# Mutations in a nanobody designed against At3g17800

The target was the chloroplastic UV-B-induced protein At3g17800 of Arabidopsis thaliana.

Target sequence: ASSASNDASSGSSPKPIAPLQLQSPAGQFLSQILVSHPHLVPAAVEQQLEQLQTDRDSQGQNKDSASVPGTDIVLYRRIAELKENERRRTLEEILYALVVQKFMEANVSLVPSVSPSSDPSGRVDTWPTKVEKLERLHSPEMYEMIHNHLALILGSRMGDLNSVAQISKLRVGQVYAASVMYGYFLKRVDQRFQLEKTMKILPGGSDESKTSVEQAEGTATYQAAVSSHPEVGAFAGGVSAKGFGSEIKPSRLRSYVMSFDAETLQRYATIRSREAVGIIEKHTEALFGKPEIVITPEGTVDSSKDEQIKISFGGMKRLVLEAVTFGSFLWDVESHVDARYHFVLN

Starting nanobody, numbered sequentially along the chain: EVQLVESGGGLVKPGGSLRLSCAASGFTFSDYAAAWFRQAPGKEREFVSAISSGGSTTYADSVKGRFTISRDNAKNSLYLQMNSLRAEDTAVYYCAAYKLGYLSTYDSWGQGTLVTVSS

A model of the two together, with the target as the first chain:
Amino acid sequence: ASSASNDASSGSSPKPIAPLQLQSPAGQFLSQILVSHPHLVPAAVEQQLEQLQTDRDSQGQNKDSASVPGTDIVLYRRIAELKENERRRTLEEILYALVVQKFMEANVSLVPSVSPSSDPSGRVDTWPTKVEKLERLHSPEMYEMIHNHLALILGSRMGDLNSVAQISKLRVGQVYAASVMYGYFLKRVDQRFQLEKTMKILPGGSDESKTSVEQAEGTATYQAAVSSHPEVGAFAGGVSAKGFGSEIKPSRLRSYVMSFDAETLQRYATIRSREAVGIIEKHTEALFGKPEIVITPEGTVDSSKDEQIKISFGGMKRLVLEAVTFGSFLWDVESHVDARYHFVLN
Amino acid sequence: EVQLVESGGGLVKPGGSLRLSCAASGFTFSDYAAAWFRQAPGKEREFVSAISSGGSTTYADSVKGRFTISRDNAKNSLYLQMNSLRAEDTAVYYCAAYKLGYLSTYDSWGQGTLVTVSS
């Protein structure tokens, strides 16, 4: 084949700054700025959003002209669908570029892919295990929740981060994506909590973390979390309730969230835009690969390949902290963009 | 908007053939696995055939050797060639598309097309 013609092997590409490669014209433009002049990304985004607004205004006028009965109504609808799909892709890539820029400002490198290295151990986690920069990006109250999330995922191995597990790559990706969603949720709640704390209008006892009620809630919270995140049990390899009870700490933000009615909780737990959901999926796909699927005769989807990877618990901790931070940044970025170009339906 | 629209159903005599089509729009069809299901009156919906995004096929035992599933990703279309039709093949046939994501399984269903096998 052509392997003998690869005489330019010394020209290996630099490590990418993010796992997802942007395909839209706006995304490719922003990717170049991210590499060369990352401080200019916000201004470049404003320019792209103004262009999107101009395009939307022009398309609205054209729709009115194209509503003449009995002519190319099907063609006009098809063209409008194509333009809407391109606008959505552009917004997704703007959101992603802004999240990547926030990681660069924090001096935190994103993991570029999860694949076996040339390392003799075969482990996928060649990235550093020190996570202080990631931990410091969150309010103290938010970090309390993140710590408990890590305890649920890592179990008794919170204190033995050098241990290595062999586990499904698909399941690690699912935990990563769930952790992105959790970070998005936590940031949304934390912003409300910090405002109410500053205004001294918090519900009773939310700022007091060491009451006996908080100890009981901490145990109940762990049981509820395990029930809602079955992937957590798979990572911990048969989690013991005795071991986890000692590592789950009371949390001020958890107490605050318990004051929400079910409707409010569901609303806060939902990603607001299709574009943000799309970026979580695409980013996670870029890290972990696209699952190969089989439809069972019962109509359910299953993976046709169960690729296993070796990863240390420290490497897993680093991935989960990155995922939560990504979700936290995504909430901020989504809100920022929506204020300038309305696209959120929720 | 995600849409699947079936066509090609109708009345056919036992031993005859029909070709069902399903047109997909509003999503990237090549990323999805796709399937045909059917529902006879008074019965539960049952699996007929599936084709993965990579082209691997699966068939229910009752249709193996008689039905052939195929896809044309350039036309965003799914097909079911039904040969040697029998009275028990009479049903509404549904097109479905599935994507396994990291956050969710994404699925879409058509409205169905009626196939009647009768002399």

All structures and effects on binding were computed from models of the complex rather than measured.

## CDR2 and the aromatic residues of CDR3

The first candidate combined T28→D, A50→G and S108→H and scored about level with its parent, the starting design. Binder positions 28 and 108 made no lasting contact before or after. Glycine gave up A50's packing against target I295, apparently at little cost. The parent was kept.

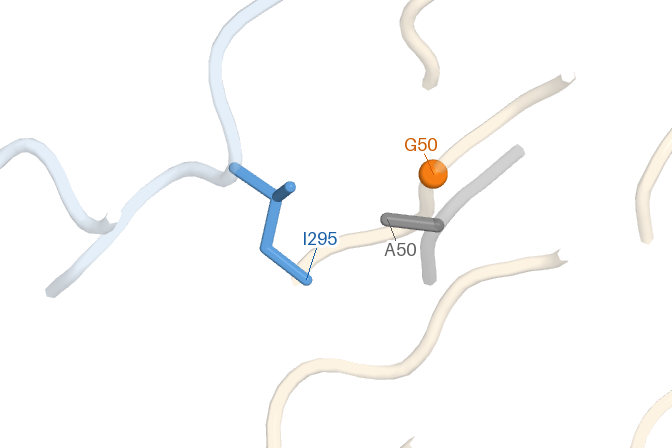
A50→G beside target I295, with the old side chain in gray, the new in orange and target residues in blue. Only one of the repeated predictions is pictured each time, with dashes for its possible hydrogen bonds; only those that persist from model to model count as bonds in the text.

With S52→W, G54→Y, Y102→L and T105→L, the nanobody was predicted to bind far more weakly, and the set was dropped. In the parent, Y102 lay among target L170, G173, Q174, T284, E285, F288 and P291 and hydrogen-bonded to the backbone of F288 and G289. Losing its ring and hydroxyl was a plausible cause, but the candidate could not be placed reliably, and the three enlarged side chains may also have contributed.

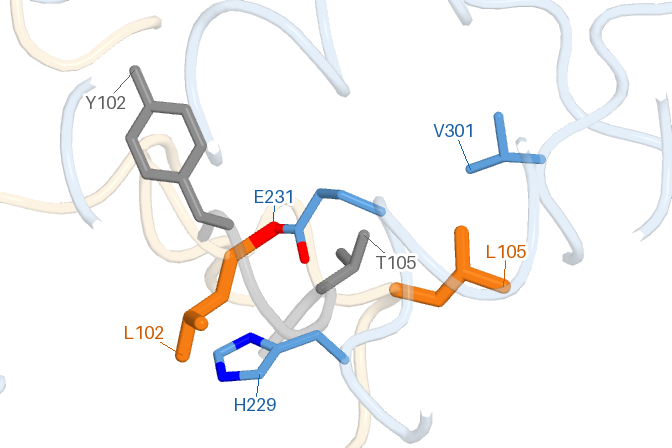
Y102→L and T105→L with target H229, E231 and V301, the parent overlaid on the new pose.

A candidate carrying A33→I, G54→Y, Y98→E, L100→F and S104→R was far inferior by the score and was discarded. Binder Y98 had rested against target I295 and V301, whereas glutamate, poorly suited to such nonpolar partners, found no stable contact. The pose shifted, and binder D31 lost its salt bridge to target K290. No single mutation could be blamed.

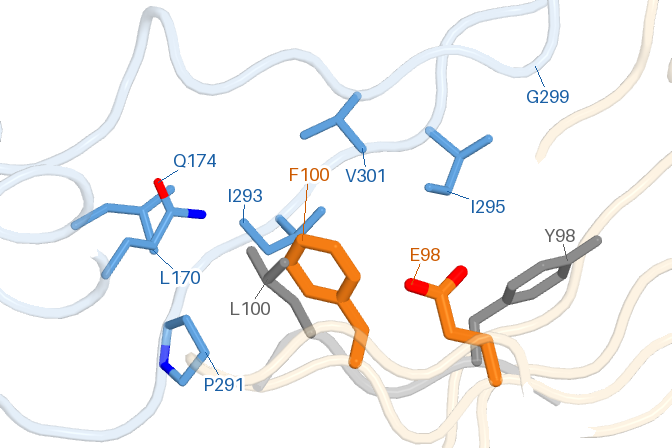
L100→F and Y98→E with target residues including P291, I293, I295 and V301.

## CDR1 and the target strands

Together, G26→E, T28→D, A35→R, A50→G and S108→H gave tighter predicted binding, and this candidate became the parent. Binder A35 had only grazed target I295; the longer arginine lay against it and hydrogen-bonded to the backbone of target G299. Binder E26 merely brushed target N85, R88 and R274. Since the other three mutations had been neutral together, the contacts suggested R35 as the likeliest source of the gain.

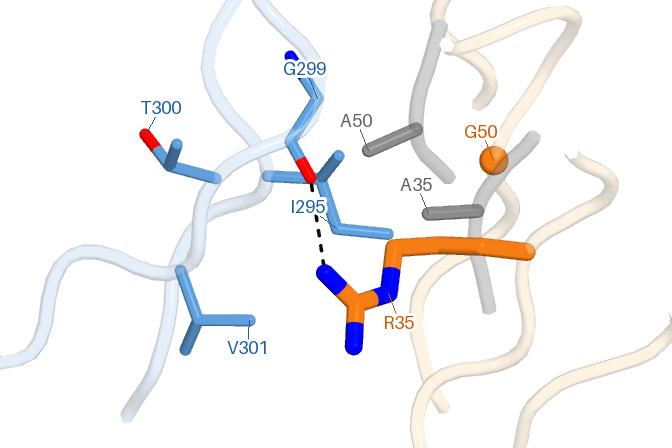
A35→R and A50→G with target I295, G299, T300 and V301.

## CDR3 and the target helices

Combining L103→M with the reversions E26→G and D28→T left the score essentially unchanged, so the parent stood. Like leucine, methionine contacted target M181, I280 and E281, although it traded A177 for V277. This helical patch seemed to accept either hydrophobic side chain.

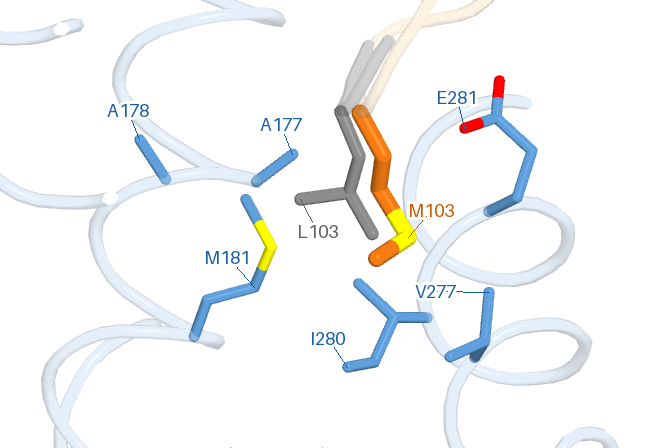
L103→M among target A177, M181, V277, I280 and E281.

A97→T alone made no appreciable difference to predicted binding and was not adopted. Neither side chain engaged the target. Elsewhere, the backbone of binder E26 gained a hydrogen bond to target E81, while binder A33 lost its packing against target I295.

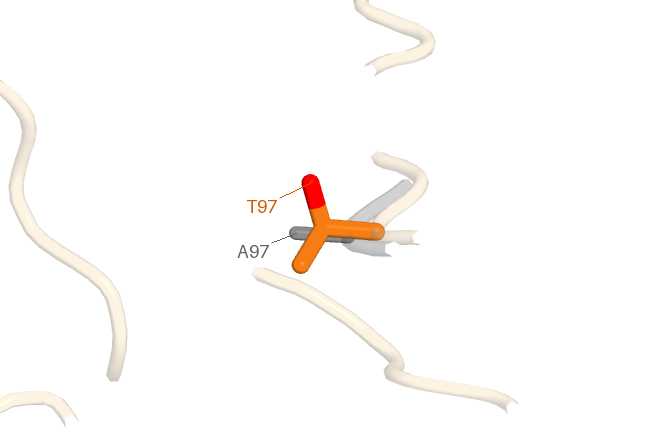
A97→T, with no target residue near enough to be drawn.

The L103→N candidate was comparable to the parent by the score and did not replace it. Asparagine gave up contact with target A177 and M181 but hydrogen-bonded to the backbone of target V277, while binder Y106 parted from target E81's helical counterpart in charge, E281. The new polar contact may have offset these losses.

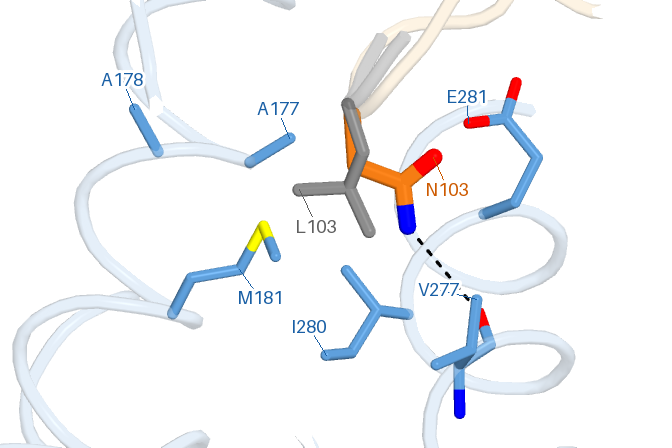
L103→N among target A177, M181, V277, I280 and E281.

G101→T proved slightly superior by the score and was carried forward. Glycine had scarcely reached target E281, whereas threonine packed against it and formed a hydrogen bond, a natural role for a hydroxyl beside a carboxylate. The gain was perhaps limited because binder Y102 and L103 lost their backbone hydrogen bonds to E281, and binder K99 its salt bridge to target E285.

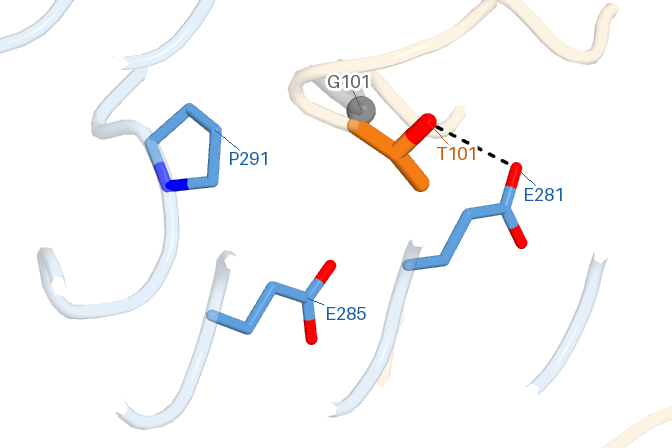
G101→T with target E281, E285 and P291.

## Around target I293 and the helical glutamates

Predicted binding weakened with A33→R, and alanine was retained. Arginine kept the contact with target I295 and added packing and a backbone hydrogen bond at target I293. However, binder T58 lost its hydrogen bond to the I295 backbone, suggesting that the extra bulk disturbed the neighboring fit.

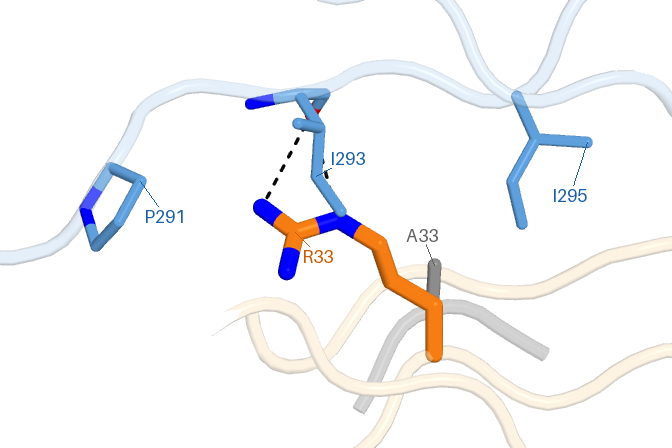
A33→R with target P291, I293 and I295.

S104→R scored much like the parent and was set aside. Serine had only skimmed target E281, and arginine stayed at the edge of target V277 and E281, forming no salt bridge despite its complementary charge. Binder L103 gained contact with target H229, while binder F47 lost its packing against target P297.

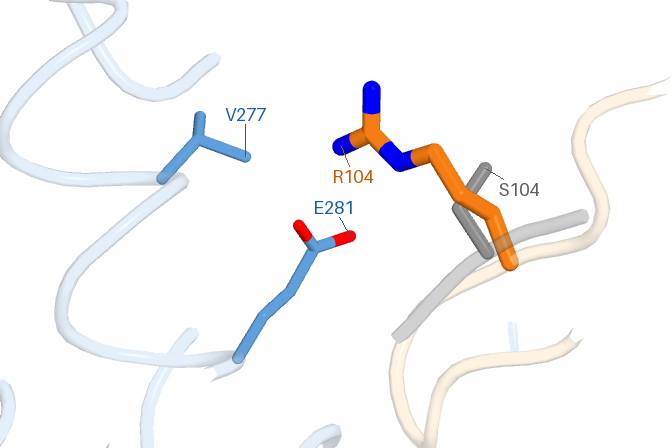
S104→R near target V277 and E281.

The candidate with S52→T, A97→T and K99→R was predicted to bind more tightly and became the parent. With its added methyl group, T52 packed against target I295, which serine had hardly reached. R99 restored the salt bridge to target E285 that lysine had lost. T97 again made no contact, so the benefit probably came from T52, R99 or both.

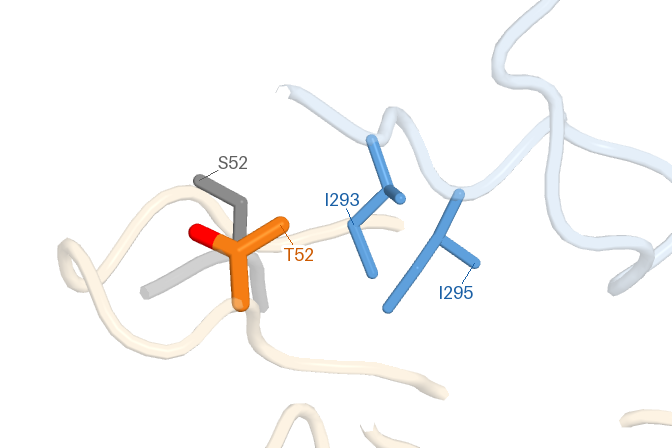
S52→T beside target I293 and I295.

No clear change in score followed E26→G, D28→T and Y98→F, and the parent remained. Phenylalanine covered target I293 and V301 as tyrosine had, suggesting that the hydroxyl was dispensable. The acidic residues at binder positions 26 and 28 again seemed to add little.

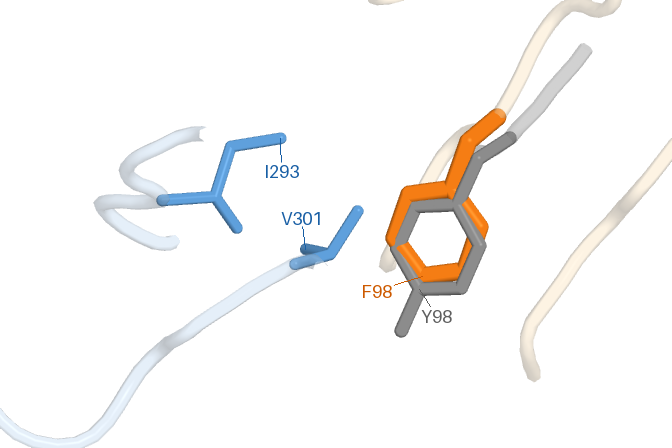
Y98→F with target I293 and V301.

When E26→G and D28→T were instead joined by R35→L, the candidate was slightly inferior by the score and was not kept. Leucine still lay against target I295, but its side chain could not donate a hydrogen bond to the backbone of target G299. Because the reversions had been tolerated in other combinations, that missing bond was the likeliest explanation.

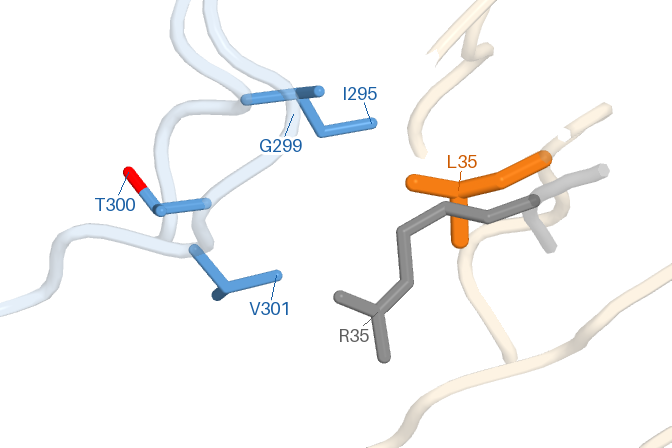
R35→L with target I295, G299, T300 and V301.

Pairing Y98→M with R99→I led to far weaker predicted binding, and both were rejected. Methionine held on to target V301 but lost I293, and isoleucine could not form the salt bridge to target E285. Binder T101 and Y106 also lost their hydrogen bonds to target E281. An earlier parent had managed without the salt bridge, so the large drop may have reflected a wider loosening of CDR3.

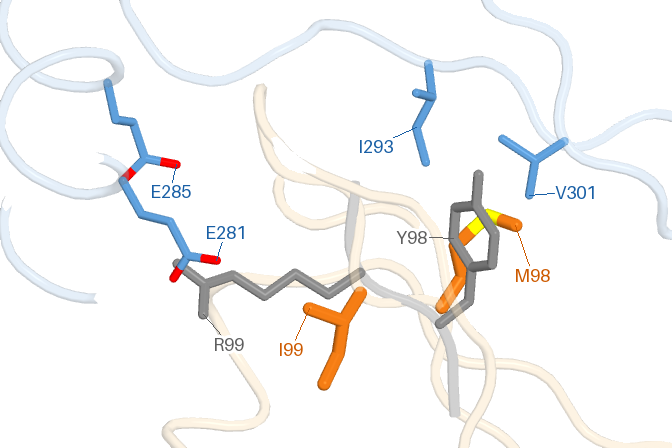
Y98→M and R99→I with target E281, E285, I293 and V301.

## The whole interface

The best design, far superior to the start by the score, carried G26→E, T28→D, A35→R, A50→G, S52→T, A97→T, K99→R, G101→T and S108→H.

Final sequence: EVQLVESGGGLVKPGGSLRLSCAASEFDFSDYAARWFRQAPGKEREFVSGITSGGSTTYADSVKGRFTISRDNAKNSLYLQMNSLRAEDTAVYYCATYRLTYLSTYDHWGQGTLVTVSS

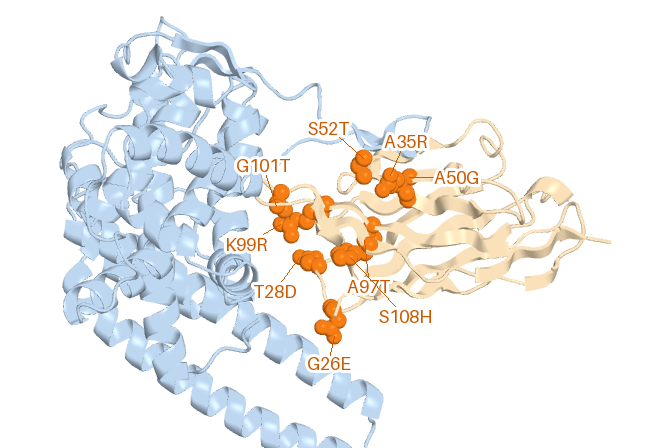
The final complex, with the target in pale blue, the binder in pale orange and side chains that differ from the start as orange spheres.

Against the target's helices, the predictions favored a CDR3 with Y102 nestled near target L170, Q174 and F288, hydrogen-bonding T101 and Y106 at target E281, and cationic R99 facing target E285. Binder position 103 accepted leucine, methionine or asparagine.

Along target residues 290–301, they favored an aromatic ring at binder position 98, nonpolar L100 against target P291 and I293, and acidic D31 opposite target K290. Binder R35, F47, T52 and T58 gathered around target I295, with R35 and T58 also bonding to the target backbone.

The changes to avoid were arginine at binder position 33 and, on evidence from combined mutations only, removal of the ring at 98 or 102. Added charges without a steady partner brought no evident predicted benefit.